# A nanobody against a putative pterin-4-alpha-carbinolamine dehydratase

The surface this nanobody covers is a helix and a neighbouring strand and loop, where charged side chains surround a few hydrophobic ones. It belongs to a putative pterin-4-alpha-carbinolamine dehydratase from Prochlorococcus marinus.

Target sequence: MEPYLLRDEELKELVVKIPGWEIKSEQIQREFSFANFIEAFSFMTKVALICEKYNHHPNWENIYSKVIISLNTHDLGGITNLDQTLASEINKIFDQ

Starting nanobody: EVQLVESGGGLVEAGGSLRLSCVASGLTYTLELMAWFRQVPGQEREFVSHIYVDDGPTYYADSVKGRFTISRDNAKNAMYLQMNELKPDDTAVYYCAAVLLPGSRGPSRDYRAFWGQGTQVTVSS

In silico complex, binder last:
């Protein structure tokens, strides 16, 4: 997938197309909550596999049963189609 | 507090028409885009149509093109979905969404989505 910076109209559409993700400071971010640490870490393991598939990796934090995932494309300086695609795949993992 | 209220759902026979309305209130932010999505239980929420506020371009999912028409009334902060030639496959809960740009407290591109509670549309054969 060839990454490109999302245009303003695409950013407006993004927030309805990938529910739960917010735009903050040229990144998209979502917090995920789980019943316990094992469920949170299992989720992170599944996400890691998808990140390797796309060769695109988030900035993320895990605090016990919470995982915060932030995405942008540093080389292009903003939010790209690749960030949106990966966020959508992460939502699919969470909704399973 | 931004609120979106859908109305106009109901039961209709196949081939019939319904007109959905969504009225937005509490808009202290710039309204950028309004949209209709629909959801069948056990399935992901599906895009139906959206309309940009500024220049009013409209977009439709392929499954509804030619049958559905989205429109806006700027004076009432209202959006409408005219649904014609309804099919049983159109049965779903229809959600209104609005994309707003919160005030000047943050970066100028921090768009936020707000959702209504949904209105049921049931199309019988």

Every structure and outcome here comes from computer prediction, with nothing measured in the lab. Numbering runs sequentially along each chain and follows no antibody scheme.

At the start, the binder's CDR1 and CDR2 face target helix residues E9, K12 and E13. CDR3 spans target D8, L11, K12 and V15 and reaches I23 on the strand and E26 in the loop, while framework residues F37 and W115 cover target V16. Each round edits the current lead, initially this starting design, and is compared with it.

## Round 1: Y52H/R109Y

Y52H/R109Y scores far below the starting design. In CDR2, Y52 lies against target E9 and K12 and hydrogen-bonds to E13, whereas the smaller histidine keeps only E9. In CDR3, Y109 still meets target L11 but, being uncharged, loses the arginine's salt bridge to E26. Either loss could contribute.

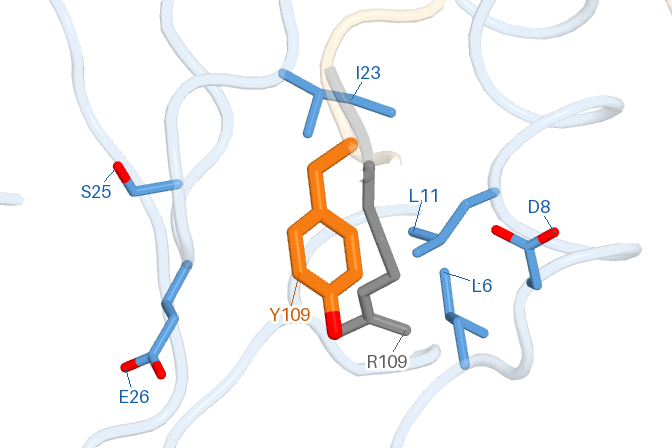
R109Y near target D8, L11 and E26, with the old side chain gray, the new one orange and target residues blue. These views use one predicted model apiece and draw its polar contacts as dashes; some don't hold up in repeat predictions, and the text doesn't count them.

## Round 2: L33T/V99I/R109K

The model finds L33T/V99I/R109K much less likely to bind, and cannot place it reliably. In the lead, L33 in CDR1 grazes target E13, V99 in CDR3 rests on target K12 and V15, and R109 pairs with target E26. Isoleucine might crowd the helix, but no new contacts are available to check this.

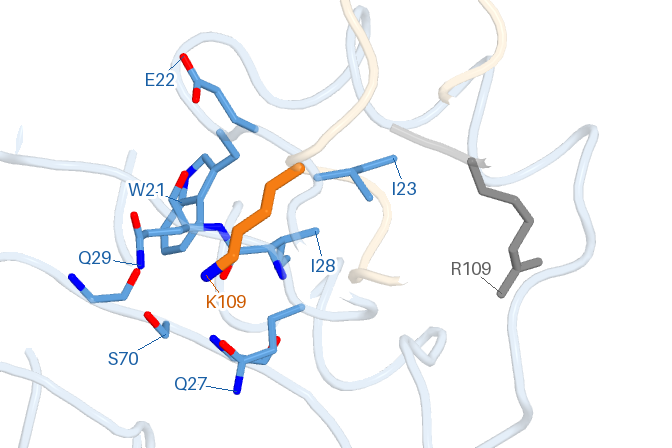
R109K overlaid on the earlier pose, with target residues including E22, I23 and Q27.

## Round 3: Y52F/P57K/R109K

Predicted affinity is higher with Y52F/P57K/R109K. Without the hydroxyl, F52 gives up the hydrogen bond to target E13, yet its ring lies against E9, K12 and E13. K57 in CDR2 brushes target E9, where proline had no steady contact. K109 stays on target L11 and switches its salt bridge from E26 to D8.

Binder D54 also gains a salt bridge to target K12, though binder D55 now sits near the like-charged target E9. Better charge pairing along the helix may explain the gain. All three edits carry forward as the current lead.

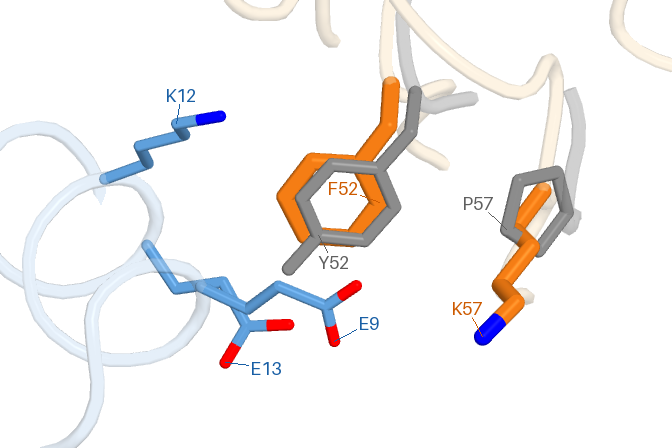
Y52F and P57K beside target E9, K12 and E13.

## Round 4: E32Y/D110E/R112H

With E32Y/D110E/R112H, the design falls far below the current lead and has no dependable pose. The lead has salt bridges from E32 in CDR1 to target K12 and from R112 in CDR3 to target E22, which tyrosine and a mostly neutral histidine would be unlikely to replace. D110E lengthens a CDR3 side chain resting on target I23.

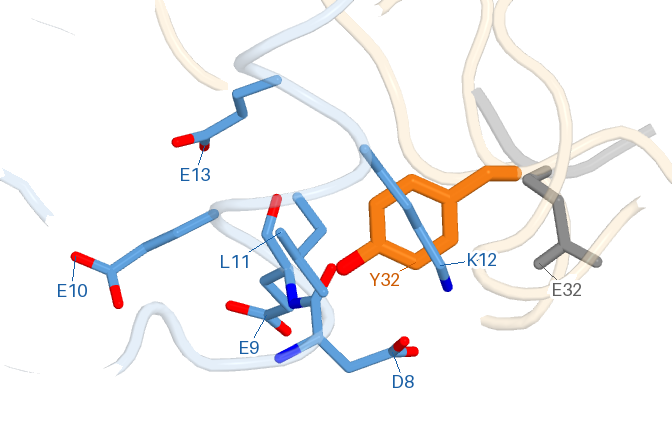
E32Y overlaid on the earlier pose, near target E9, K12 and E13.

## Round 5: L33D/Y111Q

L33D/Y111Q is far less likely to bind, by the model, and its placement is uncertain. The lead's Y111, in CDR3, hydrogen-bonds to target D8 and nestles among L11, K12, V15 and I23, while its L33 now leans on target K12. Both edits trade nonpolar surface for smaller polar groups, probably weakening this packing.

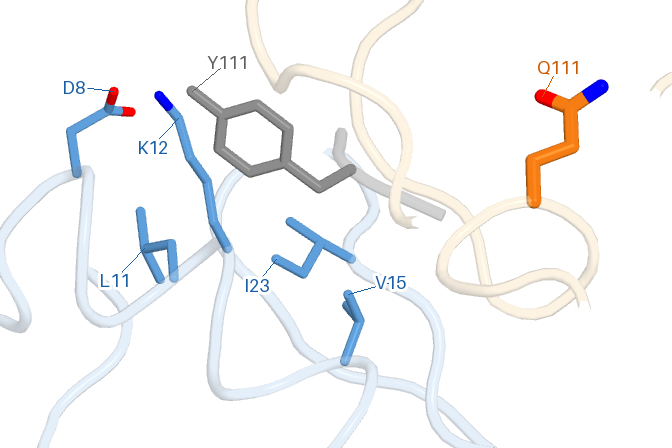
Y111Q overlaid on the earlier pose, among target D8, L11, K12, V15 and I23.

## Round 6: D54N/D55G

D54N/D55G scores about level with the current lead, which stays. These CDR2 edits remove both D54's salt bridge to target K12 and D55's like-charge approach to target E9, and neither new residue makes a steady contact. The effects may cancel, or both may be small.

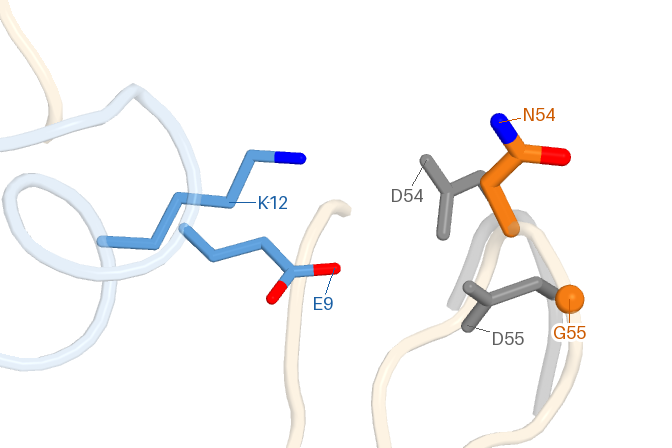
D54N and D55G near target E9 and K12.

## Round 7: D110Y/R112S

Predicted affinity drops sharply with D110Y/R112S. The bulky Y110 leaves target I23 to lie on K24 and hydrogen-bond to S25, while the short S112 loses the salt bridge to target E22 and finds no other partner. The new contacts apparently do not make up for the old grip on the strand.

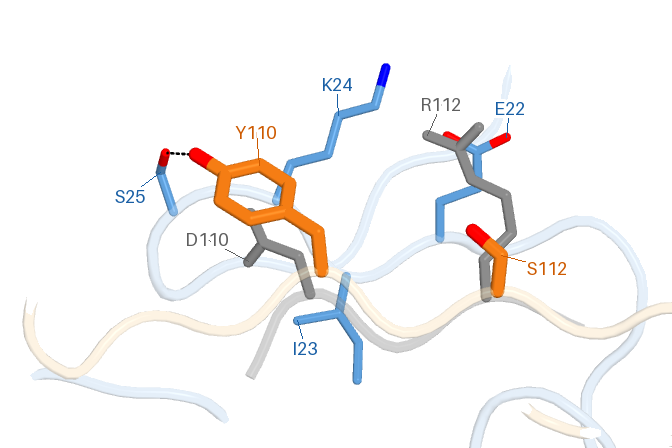
D110Y and R112S along target E22, I23, K24 and S25.

## Round 8: E32R/L33A/Y111F

E32R/L33A/Y111F scores well below the current lead, without a trustworthy pose. Arginine would put a positive charge where E32 pairs with target K12, and alanine would offer that lysine less packing than L33. F111 keeps the ring but lacks the hydroxyl for bonding to target D8.

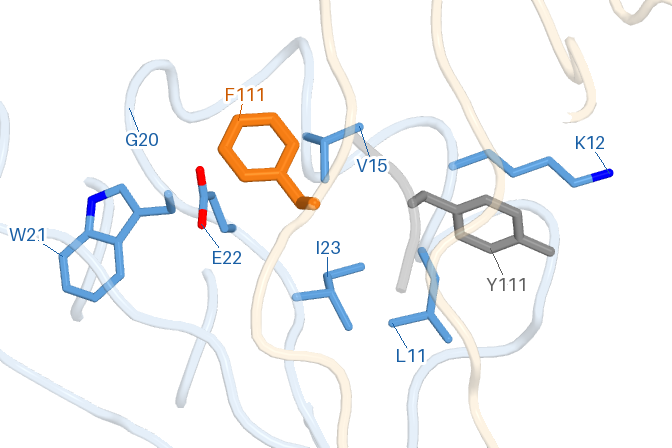
Y111F overlaid on the earlier pose, near target L11, K12, V15 and I23.

## Round 9: Y111N/R112Q

By the model, binding is much less likely with Y111N/R112Q, and no clear pose emerges. Asparagine is probably too small and polar to span target L11, V15 and I23 as Y111 does. Glutamine lacks the charge that R112 offers target E22.

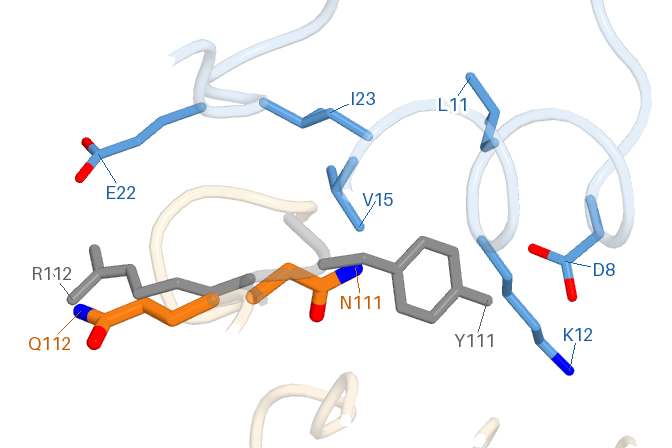
Y111N and R112Q overlaid on the earlier pose, near target D8, V15, E22 and I23.

## Round 10: E32P/F52K/Y111F

E32P/F52K/Y111F has far lower predicted affinity and no settled position on the target. Proline removes E32's charge partnership with target K12, and lysine replaces the F52 ring with a positive group near that same residue. Y111F again drops the hydroxyl that reaches target D8, though its own cost cannot be separated out.

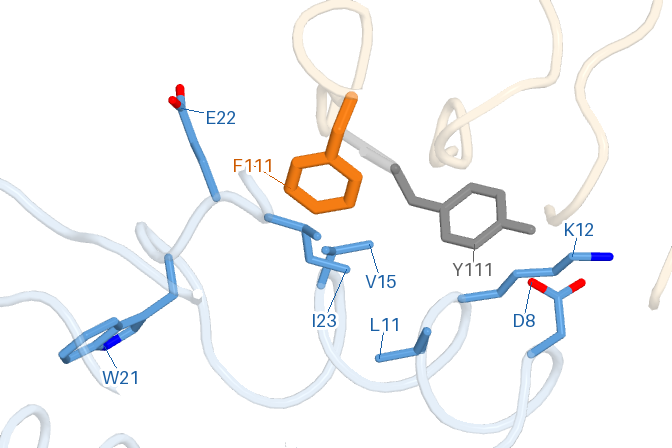
Y111F overlaid on the earlier pose, with target D8, L11, K12, V15 and I23.

## Round 11: L33F/D55L/D110S

The score for L33F/D55L/D110S lies far below the current lead's, and the pose is unreliable. D55L removes a like charge near target E9, which ought to be harmless. Possible costs are a ring too bulky for L33's place against target K12, or a serine too small for D110's place on target I23.

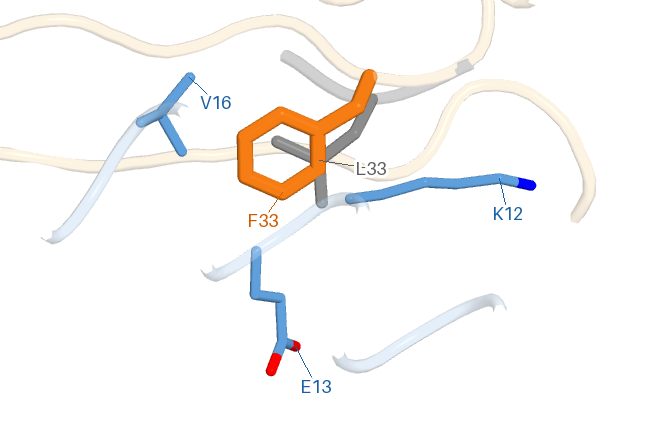
L33F beside target K12, E13 and V16.

## Round 12: D55R/A97L/A113V

D55R/A97L/A113V is much less likely to bind, according to a model that cannot position it with confidence. Arginine in place of D55 could complement target E9. However, the other edits enlarge two CDR3 alanines, A97 just touching target V16 and A113 resting on target V15, so crowding is a plausible cause.

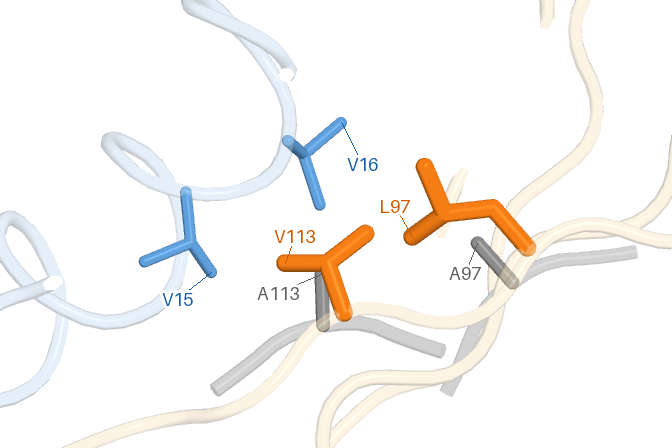
A113V and A97L near target V15 and V16.

## Round 13: H50E/Y111I

Predicted affinity is lower for H50E/Y111I. In CDR2, H50's hydrogen bond to target E13 gives way to two acids side by side. I111 keeps target L11, V15 and I23 and adds a backbone hydrogen bond to I23, but loses D8 and K12.

Binder D54's salt bridge to target K12 also disappears, while binder D110 shifts from target I23 to K24 and binder S108 meets target E26. The binder seems to lose more on the helix than it gains beside it.

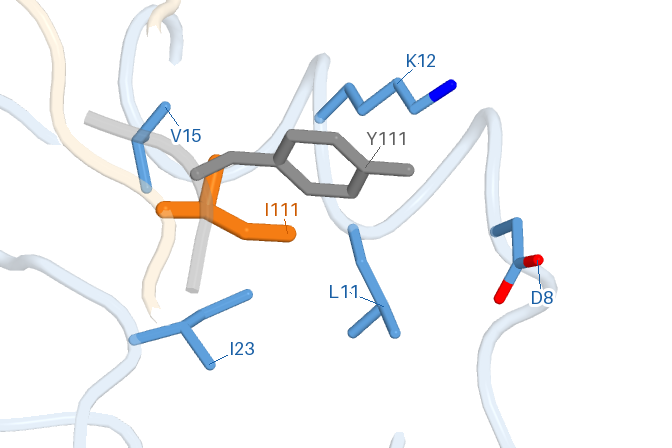
Y111I among target D8, L11, K12, V15 and I23.

## Round 14: E32Y/L33F/R112W

E32Y/L33F/R112W scores far beneath the current lead and yields no credible pose. Rings replace both CDR1 residues that touch target K12, as well as the arginine paired with target E22. Aromatic bulk is probably a poor substitute for those salt bridges.

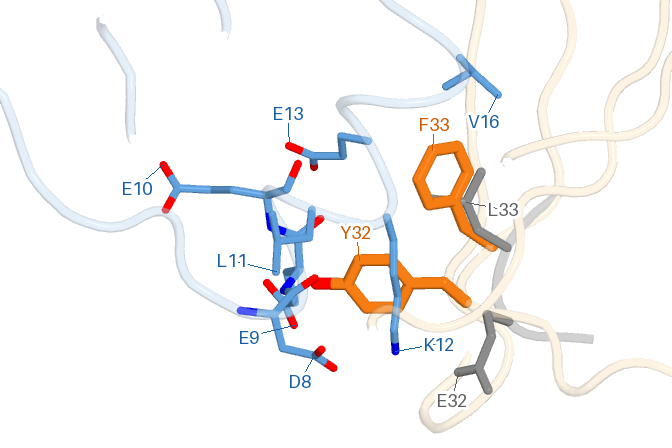
E32Y and L33F overlaid on the earlier pose, near target K12, E13 and V16.

## Round 15: E32Q/F52W/Y111E

Predicted affinity falls steeply with E32Q/F52W/Y111E, leaving the pose in doubt. Glutamine keeps E32's shape but not its charge for target K12, and tryptophan enlarges the ring over target E9 and E13. E111 would put an acid near target D8 and the hydrophobic L11, V15 and I23, a likely mismatch.

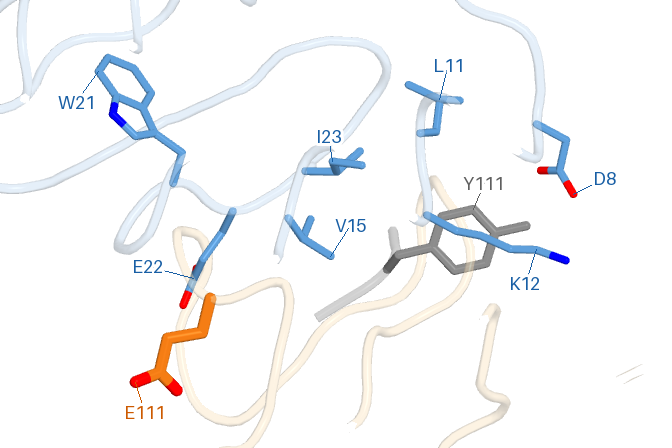
Y111E overlaid on the earlier pose, among target D8, L11, V15 and I23.

## Round 16: F52H/V99S

F52H/V99S scores below the current lead. H52 keeps the contacts with target E9, K12 and E13 and adds a hydrogen bond to E13. S99 stays on target K12 and bonds to its backbone, but loses V15. Elsewhere, binder L33, E44 and A97 gain contacts with target E13, K92 and V16, respectively. The added contacts may be worth less than the nonpolar surface surrendered.

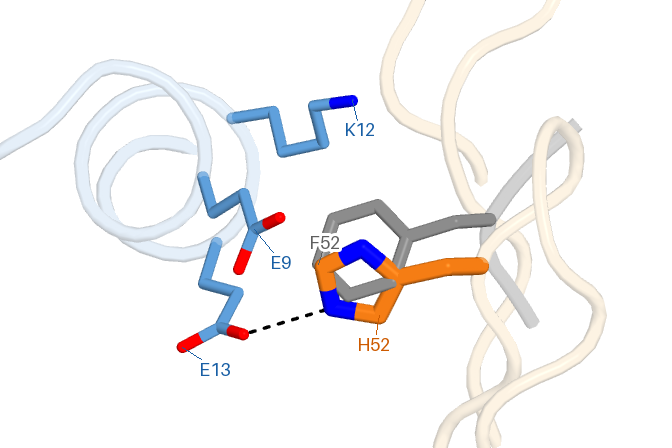
F52H against target E9, K12 and E13.

## Round 17: D54G/S108K/R112K

Predicted affinity is essentially unchanged by D54G/S108K/R112K, so the current lead stands. G54 loses the salt bridge to target K12, and K112 gives up the one to target E22, merely grazing V15. In CDR3, K108 reaches target E26 where serine had no steady contact, perhaps offsetting those losses.

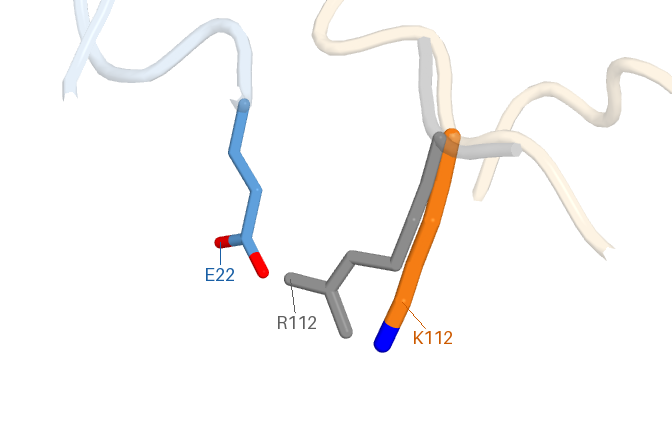
R112K near target E22.

## Round 18: D55T/T58A

D55T/T58A is about as likely to bind as the current lead, by the model, and is not kept. Threonine removes D55's like charge near target E9 without making a contact, and CDR2 position 58 has no steady partner before or after. That repulsion appears to cost little.

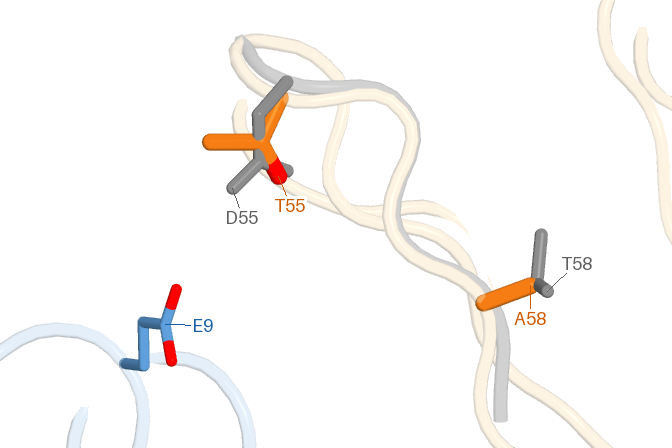
D55T and T58A with target E9.

## Round 19: T30P/R112K

T30P/R112K scores far above the current lead and replaces it. Neither threonine nor proline at CDR1 position 30 contacts the target steadily, and K112 lies against target E22 without arginine's salt bridge. Binder S108 now touches target E26, and binder Y111 gains a backbone hydrogen bond to target I23.

Proline may stiffen CDR1 while CDR3 settles closer to the strand. R112K brings no gain in round 17 alongside different edits, so neither edit can be credited alone.

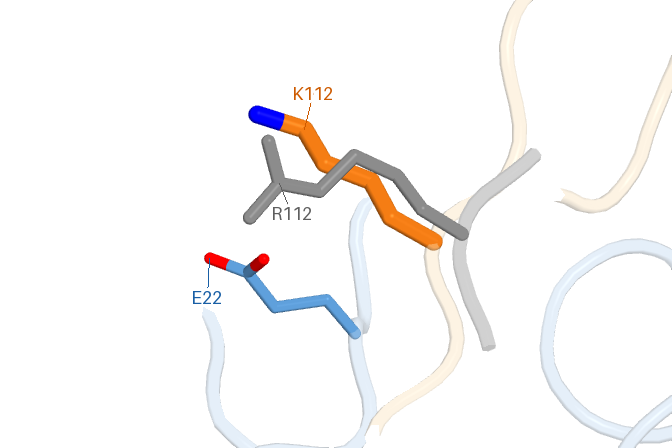
R112K beside target E22.

## What this target wants from a binder

The best design comes from round 19 and carries T30P/Y52F/P57K/R109K/R112K. Its predicted affinity is far higher than the starting design's, and its interface is modelled with confidence.

Final nanobody: EVQLVESGGGLVEAGGSLRLSCVASGLTYPLELMAWFRQVPGQEREFVSHIFVDDGKTYYADSVKGRFTISRDNAKNAMYLQMNELKPDDTAVYYCAAVLLPGSRGPSKDYKAFWGQGTQVTVSS

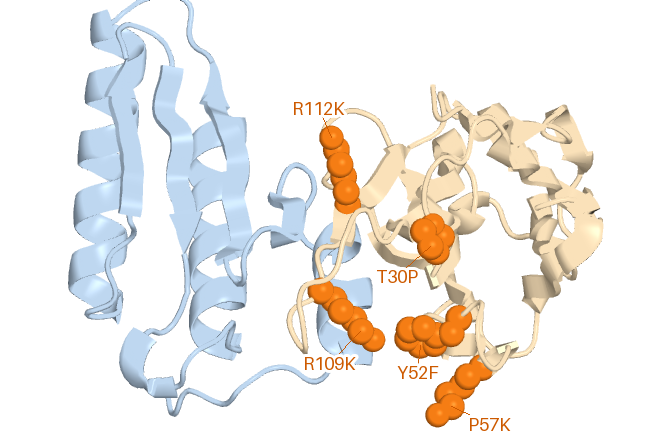
The final complex, with the target pale blue, the binder pale orange and side chains that differ from the start as orange spheres.

The predictions favor tyrosine at binder position 111, covering target L11, K12, V15 and I23 while bonding to D8. Around target K12, they favor an acid at binder position 32 and nonpolar packing from L33, F52 and V99, with binder H50 bonding to target E13. Binder F37, W115 and the small A113 cover the target's valines. Lysines at binder positions 109 and 112 meet target D8 and E22, and D110 lies along the strand. Proline at position 30 may help indirectly, while positions 54, 55 and 58 appear tolerant.

The predictions disfavor combinations that replace binder E32 or Y111, remove the positive charge at 109 or 112, put an acid opposite target E13, or add bulk against target V15 and V16. Since every round combines edits, each of these preferences is an inference.